# Fitting a nanobody to a MerR family regulator

How does a protein take hold of a surface that is both oily and charged? Our target, a MerR family transcriptional regulator from Chromatiaceae, presents leucine-rich helices and a connecting loop, with arginines and aspartates among the nonpolar side chains. Burying a leucine pays when the shapes match, while burying a charge costs energy unless something replaces the water around it.

The target sequence: MAQIESGIEGIVLDEAVTVSLTELTQLCGANGRAIELMVIEGVLRPQGGQPGDWRFSGEEVRRARRAVRLQHDLDLNLAGAALALDLLDELERLRERLQALERQLGER

The starting nanobody, our binder: EVQLVESGGGLVQPGRSLTLSCAASGFTSILVFVGWYRQAPGKQRELVAAIIGTTLQYADSVKGRFTISRDNAKNSIYLQMNSLRPEDTALYYCAALSVDTSRTYWGQGTQVTVSS

Co-folded model of the target and the binder:
């Protein structure tokens, strides 16, 4: 994505696009130290060995934005936000699978 | 329809205990997050205690004095408050996050006043 219109979509839809630490901070409205802590604590798992080399996928961008929002909205520490995010991700995945099965049953 | 109703607040002397209850209705079998928040006059609302899955989180100011628990059979969330101090005086709210990631539900609040 060379150019993205403000805030609509496509920020995380192009799986070939990765972003740097600096770009992620701008997308999340979080400072670089906050993102670094998320990597240190295992909330995010970018490619690369050092912060200057990190590349974050679209999925990591979505995850980081959700973590920042949970911390802000619920006043959770990073560990609590990470756990809540993992649980919500698992529930979302199960919900999607259930809906897919229901459609298969309805098509018979 | 989701509803949270708090009870158990009141006027107590410093050093005494109270138990707050939150009756939850309209939820399915599992709440991902349940928590107690408080707001003193002129201050922002703050997290007091939370259950996230099976993990507990407490504000530093209440660690060792307050205990959050829940009873899934009664769909109730509790806050046991021991060794109460005047600075614990606040309106206490119950909150829950359902399986819908964008929806946090709040109760109306129950007043706790700690004063001699």
């Amino acid at each position: 994505m060379a150019q993205i219109e403000s805030g609509i979509e496509g920020i995380v839809l192009d799986e070939a696009v990765t972003v740097s630490l600096t770009e992620l901070t701008q997308l999340c409205g979080a400072n670089g130290r906050a993102i670094e802590l998320m990597v240190i604590e295992g909330v995010l798992r970018p490619q690369g060995g050092q912060p200057g080399d990190w590349r974050f996928s679209g999925e990591e961008v979505r995850r980081a934005r959700r973590a920042v929002r949970l911390q802000h909205d619920l006043d959770l520490n990073l560990a609590g936000a990470a756990l809540a995010l993992d649980l919500l991700d698992e529930l979302e995945r199960l919900r999607e699978r259930l809906q897919a099965l229901e459609r298969q049953l309805g098509e018979r | 329809e989701v509803q949270l109703v708090e009870s158990g607040g009141g006027l107590v002397q410093p050093g005494r205990s109270l138990t707050l209850s939150c009756a939850a209705s309209g939820f399915t079998s599992i709440l991902v997050f349940v928590g107690w928040y408080r707001q003193a006059p002129g201050k922002q609302r703050e997290l007091v205690a939370a259950i996230i899955g099976t993990t507990l989180q407490y504000a530093d100011s209440v660690k060792g004095r307050f205990t959050i628990s829940r009873d899934n059979a009664k769909n109730s969330i509790y806050l046991q408050m021991n060794s109460l101090r005047p600075e614990d005086t606040a309106l206490y709210y119950c909150a829950a996050l359902s399986v819908d990631t964008s929806r946090t539900y709040w109760g109306q609040g129950t007043q706790v006043t700690v004063s001699s």

Every structure and binding outcome here is computed, not measured. Residues are numbered sequentially along each chain, without an antibody numbering scheme. All mutations are in the binder, and each design is built on and compared with the current lead, initially the starting nanobody.

## The CDR1 loop

Design 1. Does aspartate in place of Val32 strengthen or weaken the complex with the target?

Prediction: It weakens the complex. A small nonpolar side chain in CDR1 becomes a charged one, but neither version can be placed reliably on the target, so contacts cannot tell us why this hurts. Val32 stays.

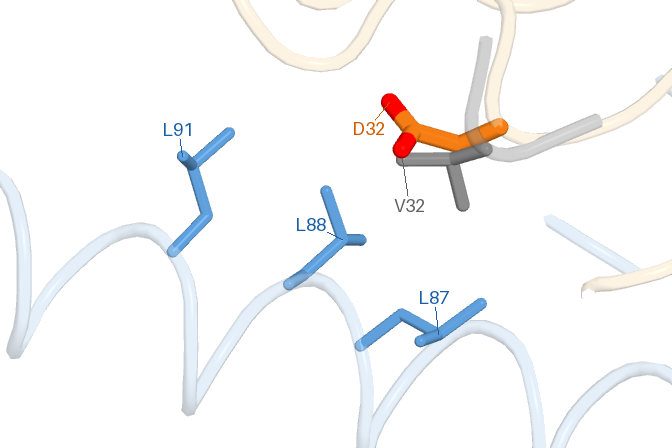
Aspartate in place of Val32 near target Leu87, Leu88 and Leu91, with the old side chain gray, the new one orange and target residues blue. Only one of the repeated predictions is pictured each time, with dashes for its possible hydrogen bonds; some don't hold up in repeat predictions, and the text doesn't count them.

Design 2. Does methionine in place of Val32, together with isoleucine in place of Thr101 in CDR3, strengthen binding?

Prediction: No, binding gets weaker. Both mutations add nonpolar bulk, yet the binder still has no dependable position. We cannot divide the blame between them, and neither is kept.

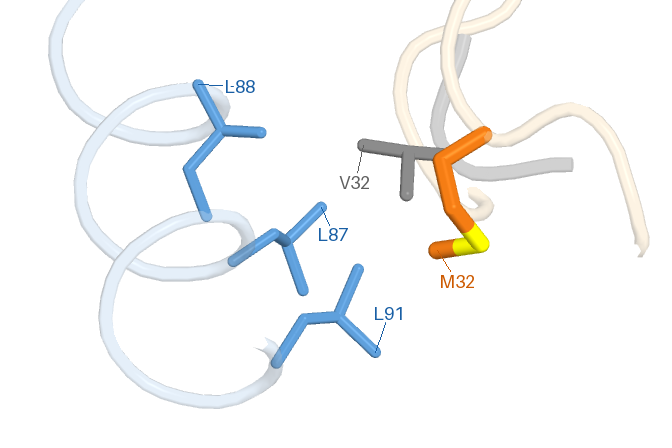
Methionine in place of Val32, with target Leu87, Leu88 and Leu91.

## CDR2, CDR3 and the target helices

Design 3. With glutamate in place of Ser102, would the binder lose its grip?

Prediction: No, its grip would tighten. A well-defined complex now appears, in which Glu102 of CDR3 forms salt bridges with target Arg66 and Arg69 and rests against target Leu88. Glutamate plausibly reaches a patch that serine is too short to use, and brings a complementary charge. This becomes the current lead.

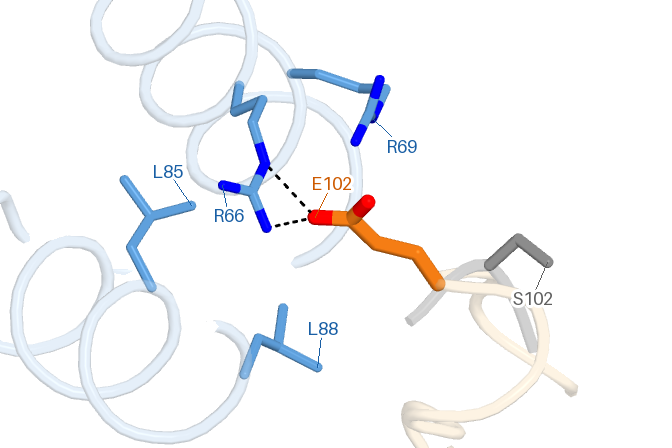
Glutamate in place of Ser102, with target Arg66, Arg69, Leu85 and Leu88.

Design 4. Is glutamate in place of Ile52 a gain-of-affinity mutation?

Prediction: No, it reduces affinity. Ile52 in CDR2 lies against target Gly80, Leu83 and Ala84, and with glutamate the binder's placement becomes uncertain. Those three residues offer no counter-charge, so they are probably poor company for a carboxylate. We keep isoleucine.

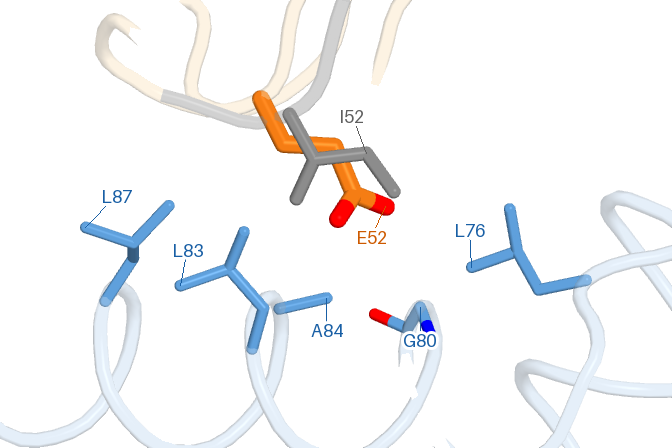
Glutamate in place of Ile52, with target Gly80, Leu83 and Ala84.

Design 5. Tyrosines in place of both Leu97 and Val99 would impair recognition of the target. True?

Prediction: True, and severely. In the current lead's CDR3, Leu97 meets target Leu70 and Leu88, while Val99 meets target Leu88 and Leu91. With two tyrosines, no convincing complex forms. The rings may fit poorly among the leucines, though this pair cannot show which matters more. Both are dropped.

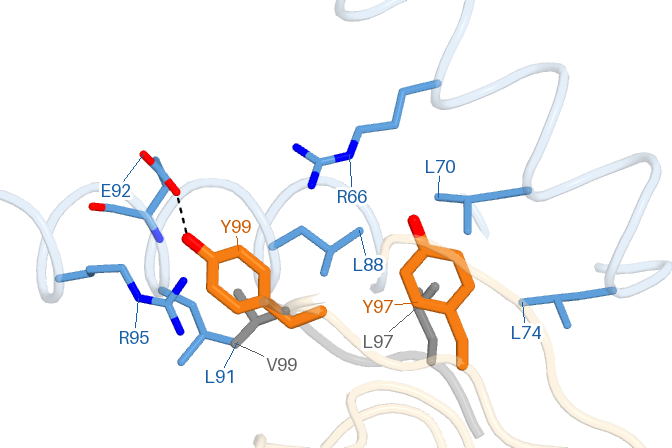
Tyrosines in place of Leu97 and Val99, with target Leu70, Leu74, Leu88 and Leu91.

Design 6. With arginine in place of Gln57 and serine in place of Val99, how does the binder compare with the current lead?

Prediction: It binds comparably, but sits differently on the target. Gln57 in CDR2 only grazes target Asn77 and Gly80, whereas Arg57 forms a salt bridge with target Glu23 and a hydrogen bond to the backbone of target Thr18. Ser99 leaves valine's leucine partners and brushes target Arg65 and Arg69. Similar outcomes can evidently hide different interfaces. The current lead stands.

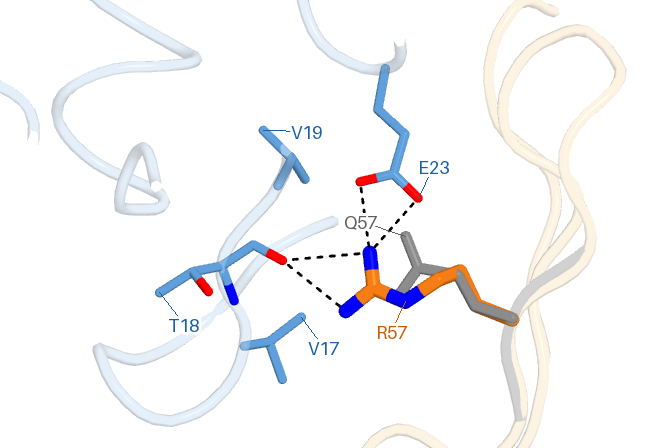
Arginine in place of Gln57, with target Thr18 and Glu23 and the old binder overlaid on the new pose.

Design 7. Does tryptophan in place of Glu102 strengthen or weaken the complex?

Prediction: It does neither. Both salt bridges go, but the ring spreads over target Arg66, Leu70, Leu85, Leu88 and Glu92, and Trp102 hydrogen-bonds to that glutamate. Broader packing seems to make up for the lost charge pairing in this setting. Glu102 stays.

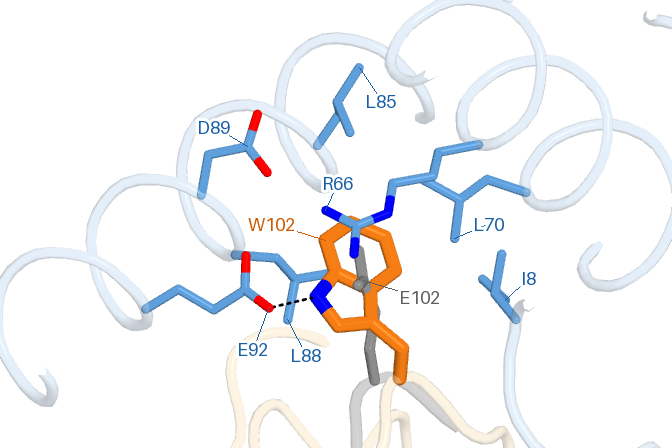
Tryptophan in place of Glu102, with target Arg66, Leu70, Leu85, Leu88 and Glu92 and the old binder overlaid on the new pose.

Design 8. Does leucine in place of Asp100 strengthen binding?

Prediction: No, binding gets weaker. Asp100 in CDR3 forms a salt bridge with target Arg95, while the leucine variant has no clear docking position. The lost bridge is one suspect, but a bulky nonpolar group may simply suit this part of the loop badly. We retain aspartate.

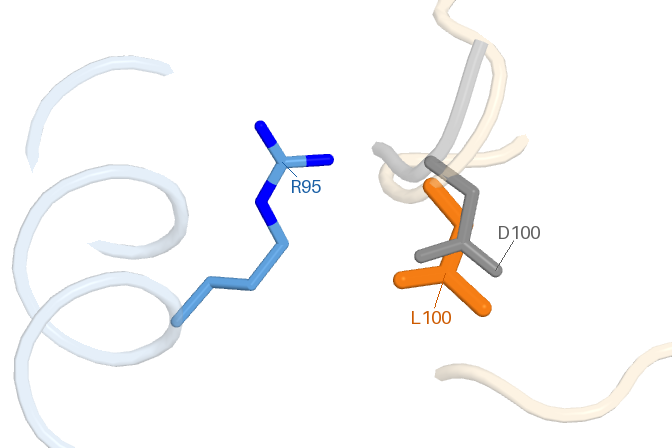
Leucine in place of Asp100, with target Arg95.

## Around CDR1 and the target's loop

Design 9. With leucine in place of Val32, would the binder lose its grip?

Prediction: Yes, its grip would loosen. Val32 nestles against target Ala84, Leu87 and Leu88, and with leucine the arrangement is no longer trustworthy. Since aspartate also fares worse, this spot appears to need valine's compact shape as well as its nonpolar character. Valine remains.

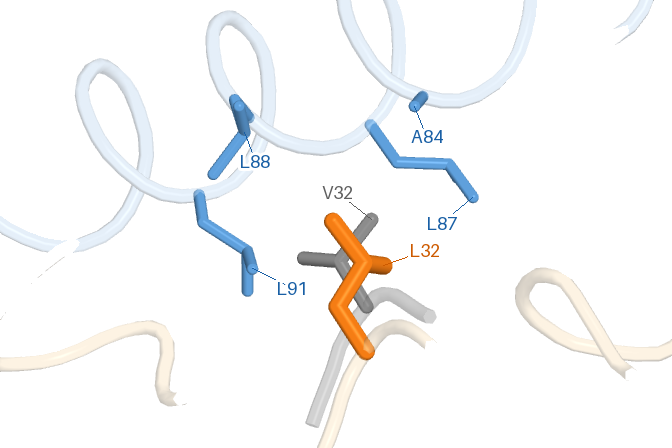
Leucine in place of Val32, with target Ala84, Leu87, Leu88 and Leu91.

Design 10. Does leucine in place of Phe33 bring a gain in affinity?

Prediction: Yes, affinity improves. Phe33 in CDR1 touches target Leu74 and Leu76, and leucine here keeps only the latter. Elsewhere, binder Gln57 gains contact with target Leu76 and a hydrogen bond to the backbone of target Asn77, while the salt bridges to target Arg69 and Arg95 disappear. The smaller side chain may let the binder settle better against the target's loop. This is now the current lead.

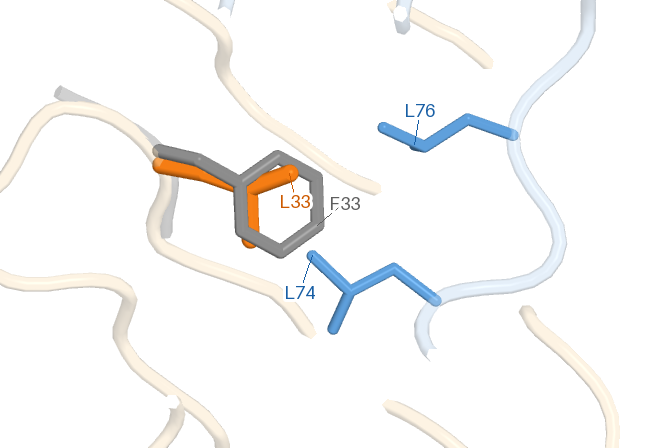
Leucine in place of Phe33, with target Leu74 and Leu76.

Design 11. Histidine in place of Gln57, with valine in place of Thr104, would impair recognition. True?

Prediction: True, recognition would suffer greatly. Gln57 lies against target Leu76 and Asn77, with its hydrogen bond to the backbone, and Thr104 in CDR3 leans on target Leu74. The double mutant cannot be positioned with any assurance. Either mutation, or both, could be responsible, and neither goes forward.

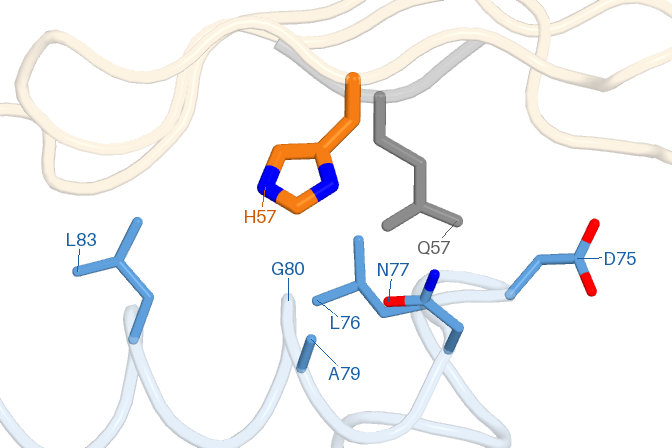
Histidine in place of Gln57, with target Asp75, Leu76, Asn77 and Gly80.

## Along the CDR3 loop

Design 12. With alanine in place of Ser98, how does the binder compare with the current lead?

Prediction: It binds better. Serine and alanine both merely skim target Leu88, so the contacts do not explain the gain. Removing the hydroxyl might favor a useful loop shape, but that is conjecture. Ala98 joins the current lead.

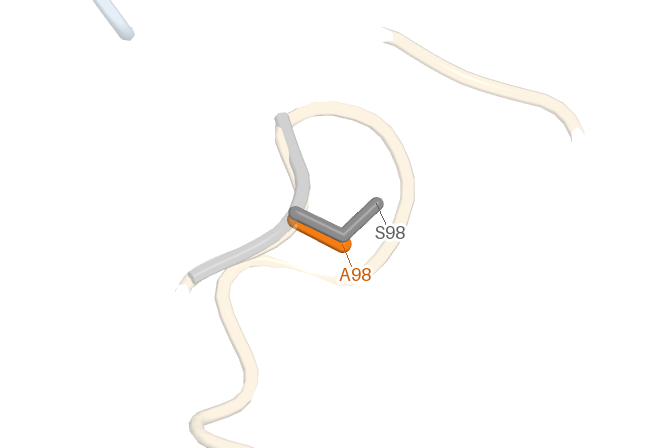
Alanine in place of Ser98, with no target residue near enough to be drawn.

Design 13. Do asparagine in place of Gln57 and alanine in place of Val99 strengthen or weaken the complex?

Prediction: They strengthen it. Asn57 gives up glutamine's contact with target Leu76 and finds no lasting partner, and Ala99 trades valine's packing for a light touch on target Leu88, Leu91 and Arg95. However, binder Leu97 now reaches target Leu74, and binder Glu102 gains a backbone hydrogen bond with target Arg69. Shorter side chains may let other residues seat better. The credit belongs to the pair, and both enter the current lead.

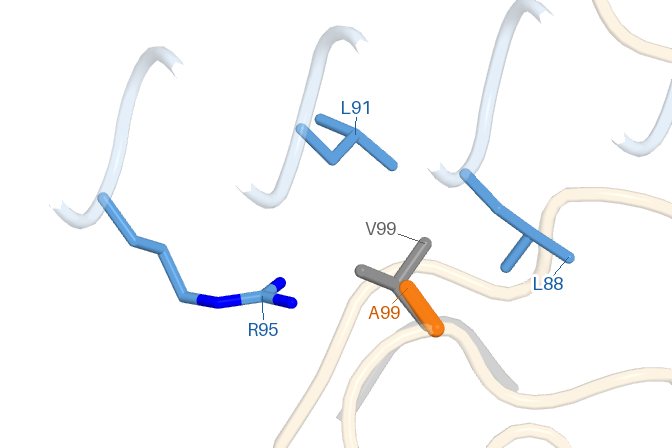
Alanine in place of Val99, with target Leu88, Leu91 and Arg95.

Design 14. Does aspartate in place of Glu102 strengthen binding?

Prediction: No, binding gets weaker. Aspartate preserves the salt bridge with target Arg66 but loses the backbone hydrogen bond with target Arg69 and the contact with target Leu88. A new contact between binder Trp106 and target Leu74 does not compensate. With the charge unchanged, reach is the likely difference, and glutamate stays.

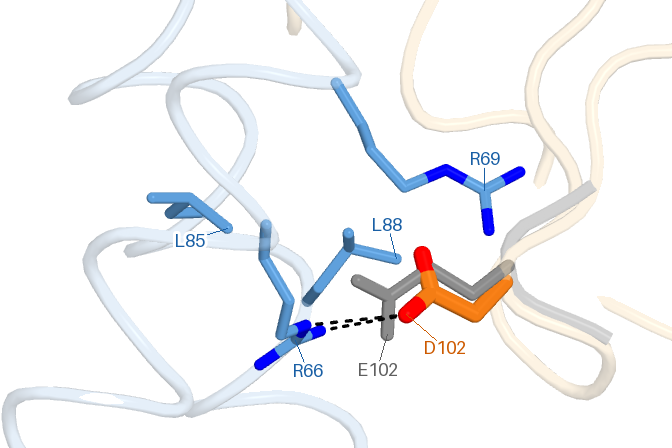
Aspartate in place of Glu102, with target Arg66, Arg69 and Leu88.

Design 15. If we now put tryptophan in place of Glu102, would the binder lose its grip?

Prediction: Yes, its grip would loosen. Tryptophan covers target Arg66, Leu85 and Leu88, without glutamate's salt bridge or backbone hydrogen bond. It also lacks the contacts with target Leu70 and Glu92 seen in design 7, which may be why a mutation that is neutral there is costly here. We set it aside.

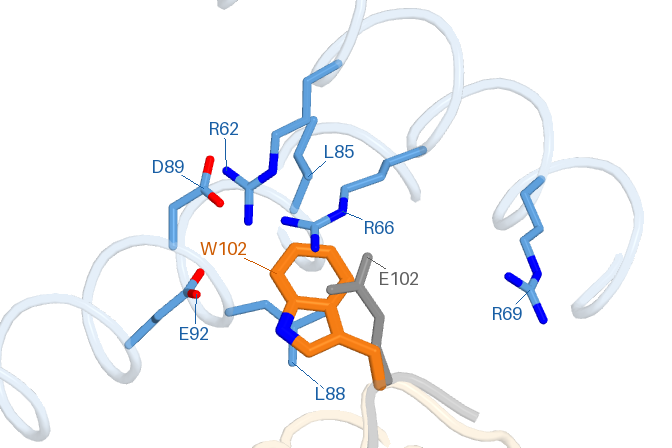
Tryptophan in place of Glu102, with target Arg66, Arg69, Leu85 and Leu88.

Design 16. Is tyrosine in place of Leu97, on its own, a gain-of-affinity mutation?

Prediction: No, it reduces affinity sharply. Tyrosine keeps leucine's contacts with target Leu70 and Leu74 and adds target Leu88. But binder Leu33 loses the contact with target Leu74 that it has in the current lead. Binder Glu102 loses its hold on target Arg69 and Leu88 and comes close to the like charge of target Glu92. The ring seems to fit only by disturbing the rest of the interface, so leucine stays.

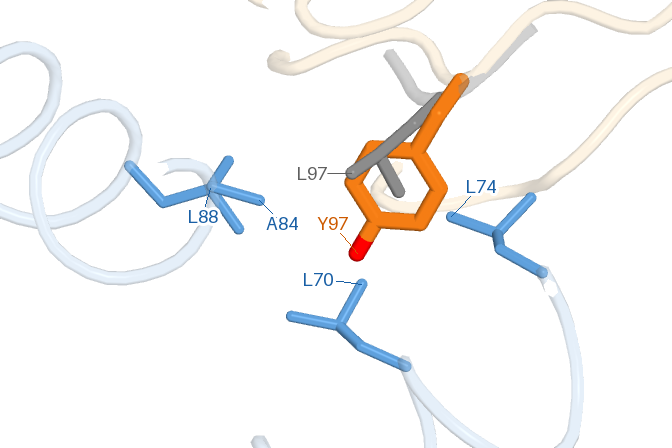
Tyrosine in place of Leu97, with target Leu70, Leu74, Ala84 and Leu88.

Design 17. Valine in place of Leu97 would impair recognition. True?

Prediction: True, by a wide margin. Where leucine spans target Leu70 and Leu74, valine leaves the binder without a reliable placement. Being one carbon shorter, it probably underfills a space that tyrosine overfills. The current lead is unchanged.

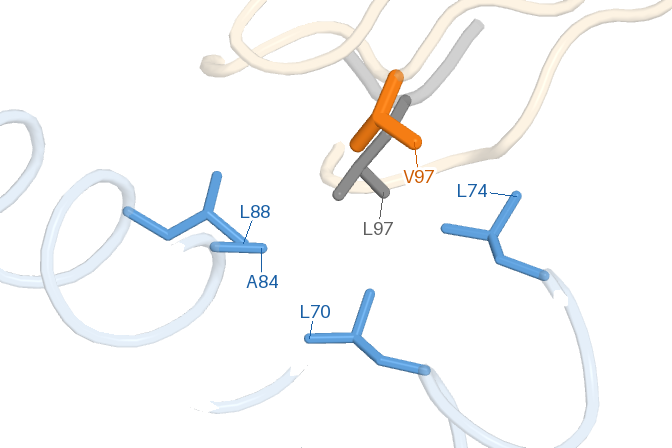
Valine in place of Leu97, with target Leu70, Leu74, Ala84 and Leu88.

Design 18. With valine in place of Leu97 and glycine in place of Ala99, how does the binder compare with the current lead?

Prediction: It binds far worse. Val97 loses target Leu70 and only grazes target Leu74, while Gly99 keeps alanine's faint contacts. Binder Leu33 again parts from target Leu74, and binder Glu102 loses its backbone hydrogen bond and nears target Glu92. Design 17 suggests that valine alone could account for the decline. Neither mutation is kept.

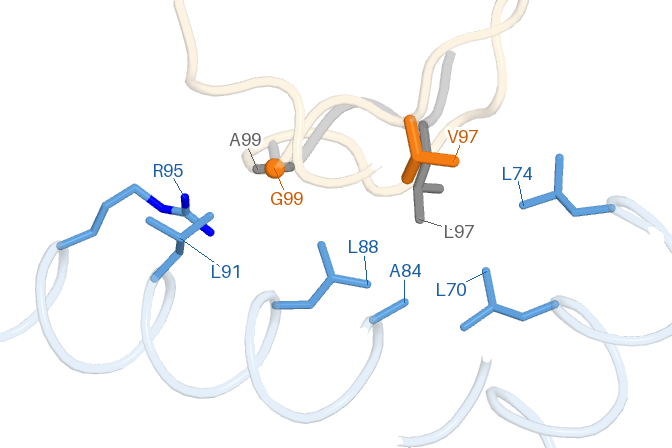
Valine in place of Leu97 and glycine in place of Ala99, with target Leu70, Leu74, Leu88 and Leu91.

Design 19. Does glycine in place of Asp100 strengthen or weaken the complex?

Prediction: It does neither. Asp100 now scarcely reaches target Arg95, and glycine makes no persistent contact, so there is apparently little to lose here. Binder Leu33 slips off target Leu74 without evident cost. The current lead stands.

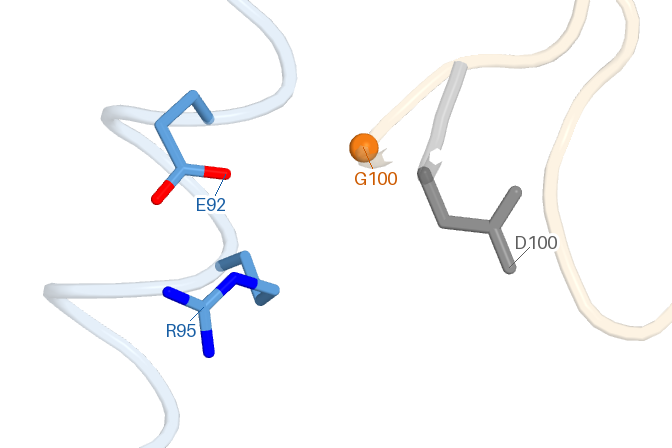
Glycine in place of Asp100, with target Glu92 and Arg95.

## The whole interface

The best of the series is design 13, which carries Leu33, Asn57, Ala98, Ala99 and Glu102 and is predicted to bind far better than the starting nanobody, in a confidently modelled complex.

Its sequence: EVQLVESGGGLVQPGRSLTLSCAASGFTSILVLVGWYRQAPGKQRELVAAIIGTTLNYADSVKGRFTISRDNAKNSIYLQMNSLRPEDTALYYCAALAADTERTYWGQGTQVTVSS

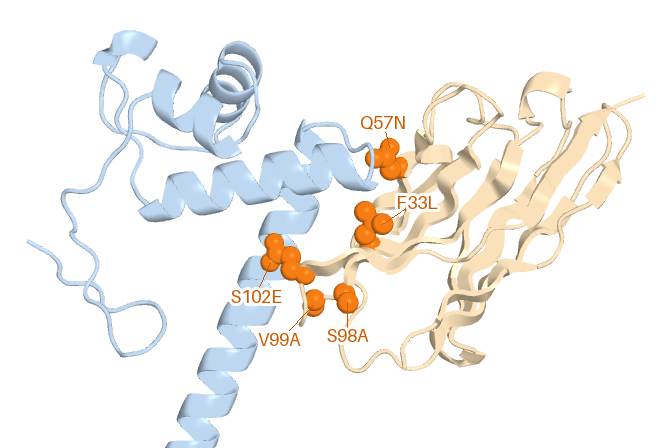
The whole complex, with the target pale blue, the binder pale orange and side chains that differ from the start as orange spheres.

What, then, does this target want? The predictions favor closely fitted aliphatic side chains on the binder: Leu97 against target Leu70 and Leu74, Val32 against target Leu87 and Leu88, Leu33 against target Leu74 and Leu76, and Ile52 against target Gly80, Leu83 and Ala84. Binder Ile30, Thr55 and Thr104 extend the packing, and framework Tyr37 and Leu47 add hydrogen bonds at target Leu74 and Asp75, though none of these five is varied alone.

At binder position 102, the predictions favor glutamate, which pairs with target Arg66 while also reaching target Arg69 and Leu88. They prefer alanine at 98 and, taken together, the shorter Asn57 and Ala99. They argue against a negative charge at 32 or 52, leucine at 32 or 100, and especially the larger tyrosine or smaller valine at 97. On this leucine-rich surface, predicted binding depends on the size and shape of a side chain as well as on how oily it is.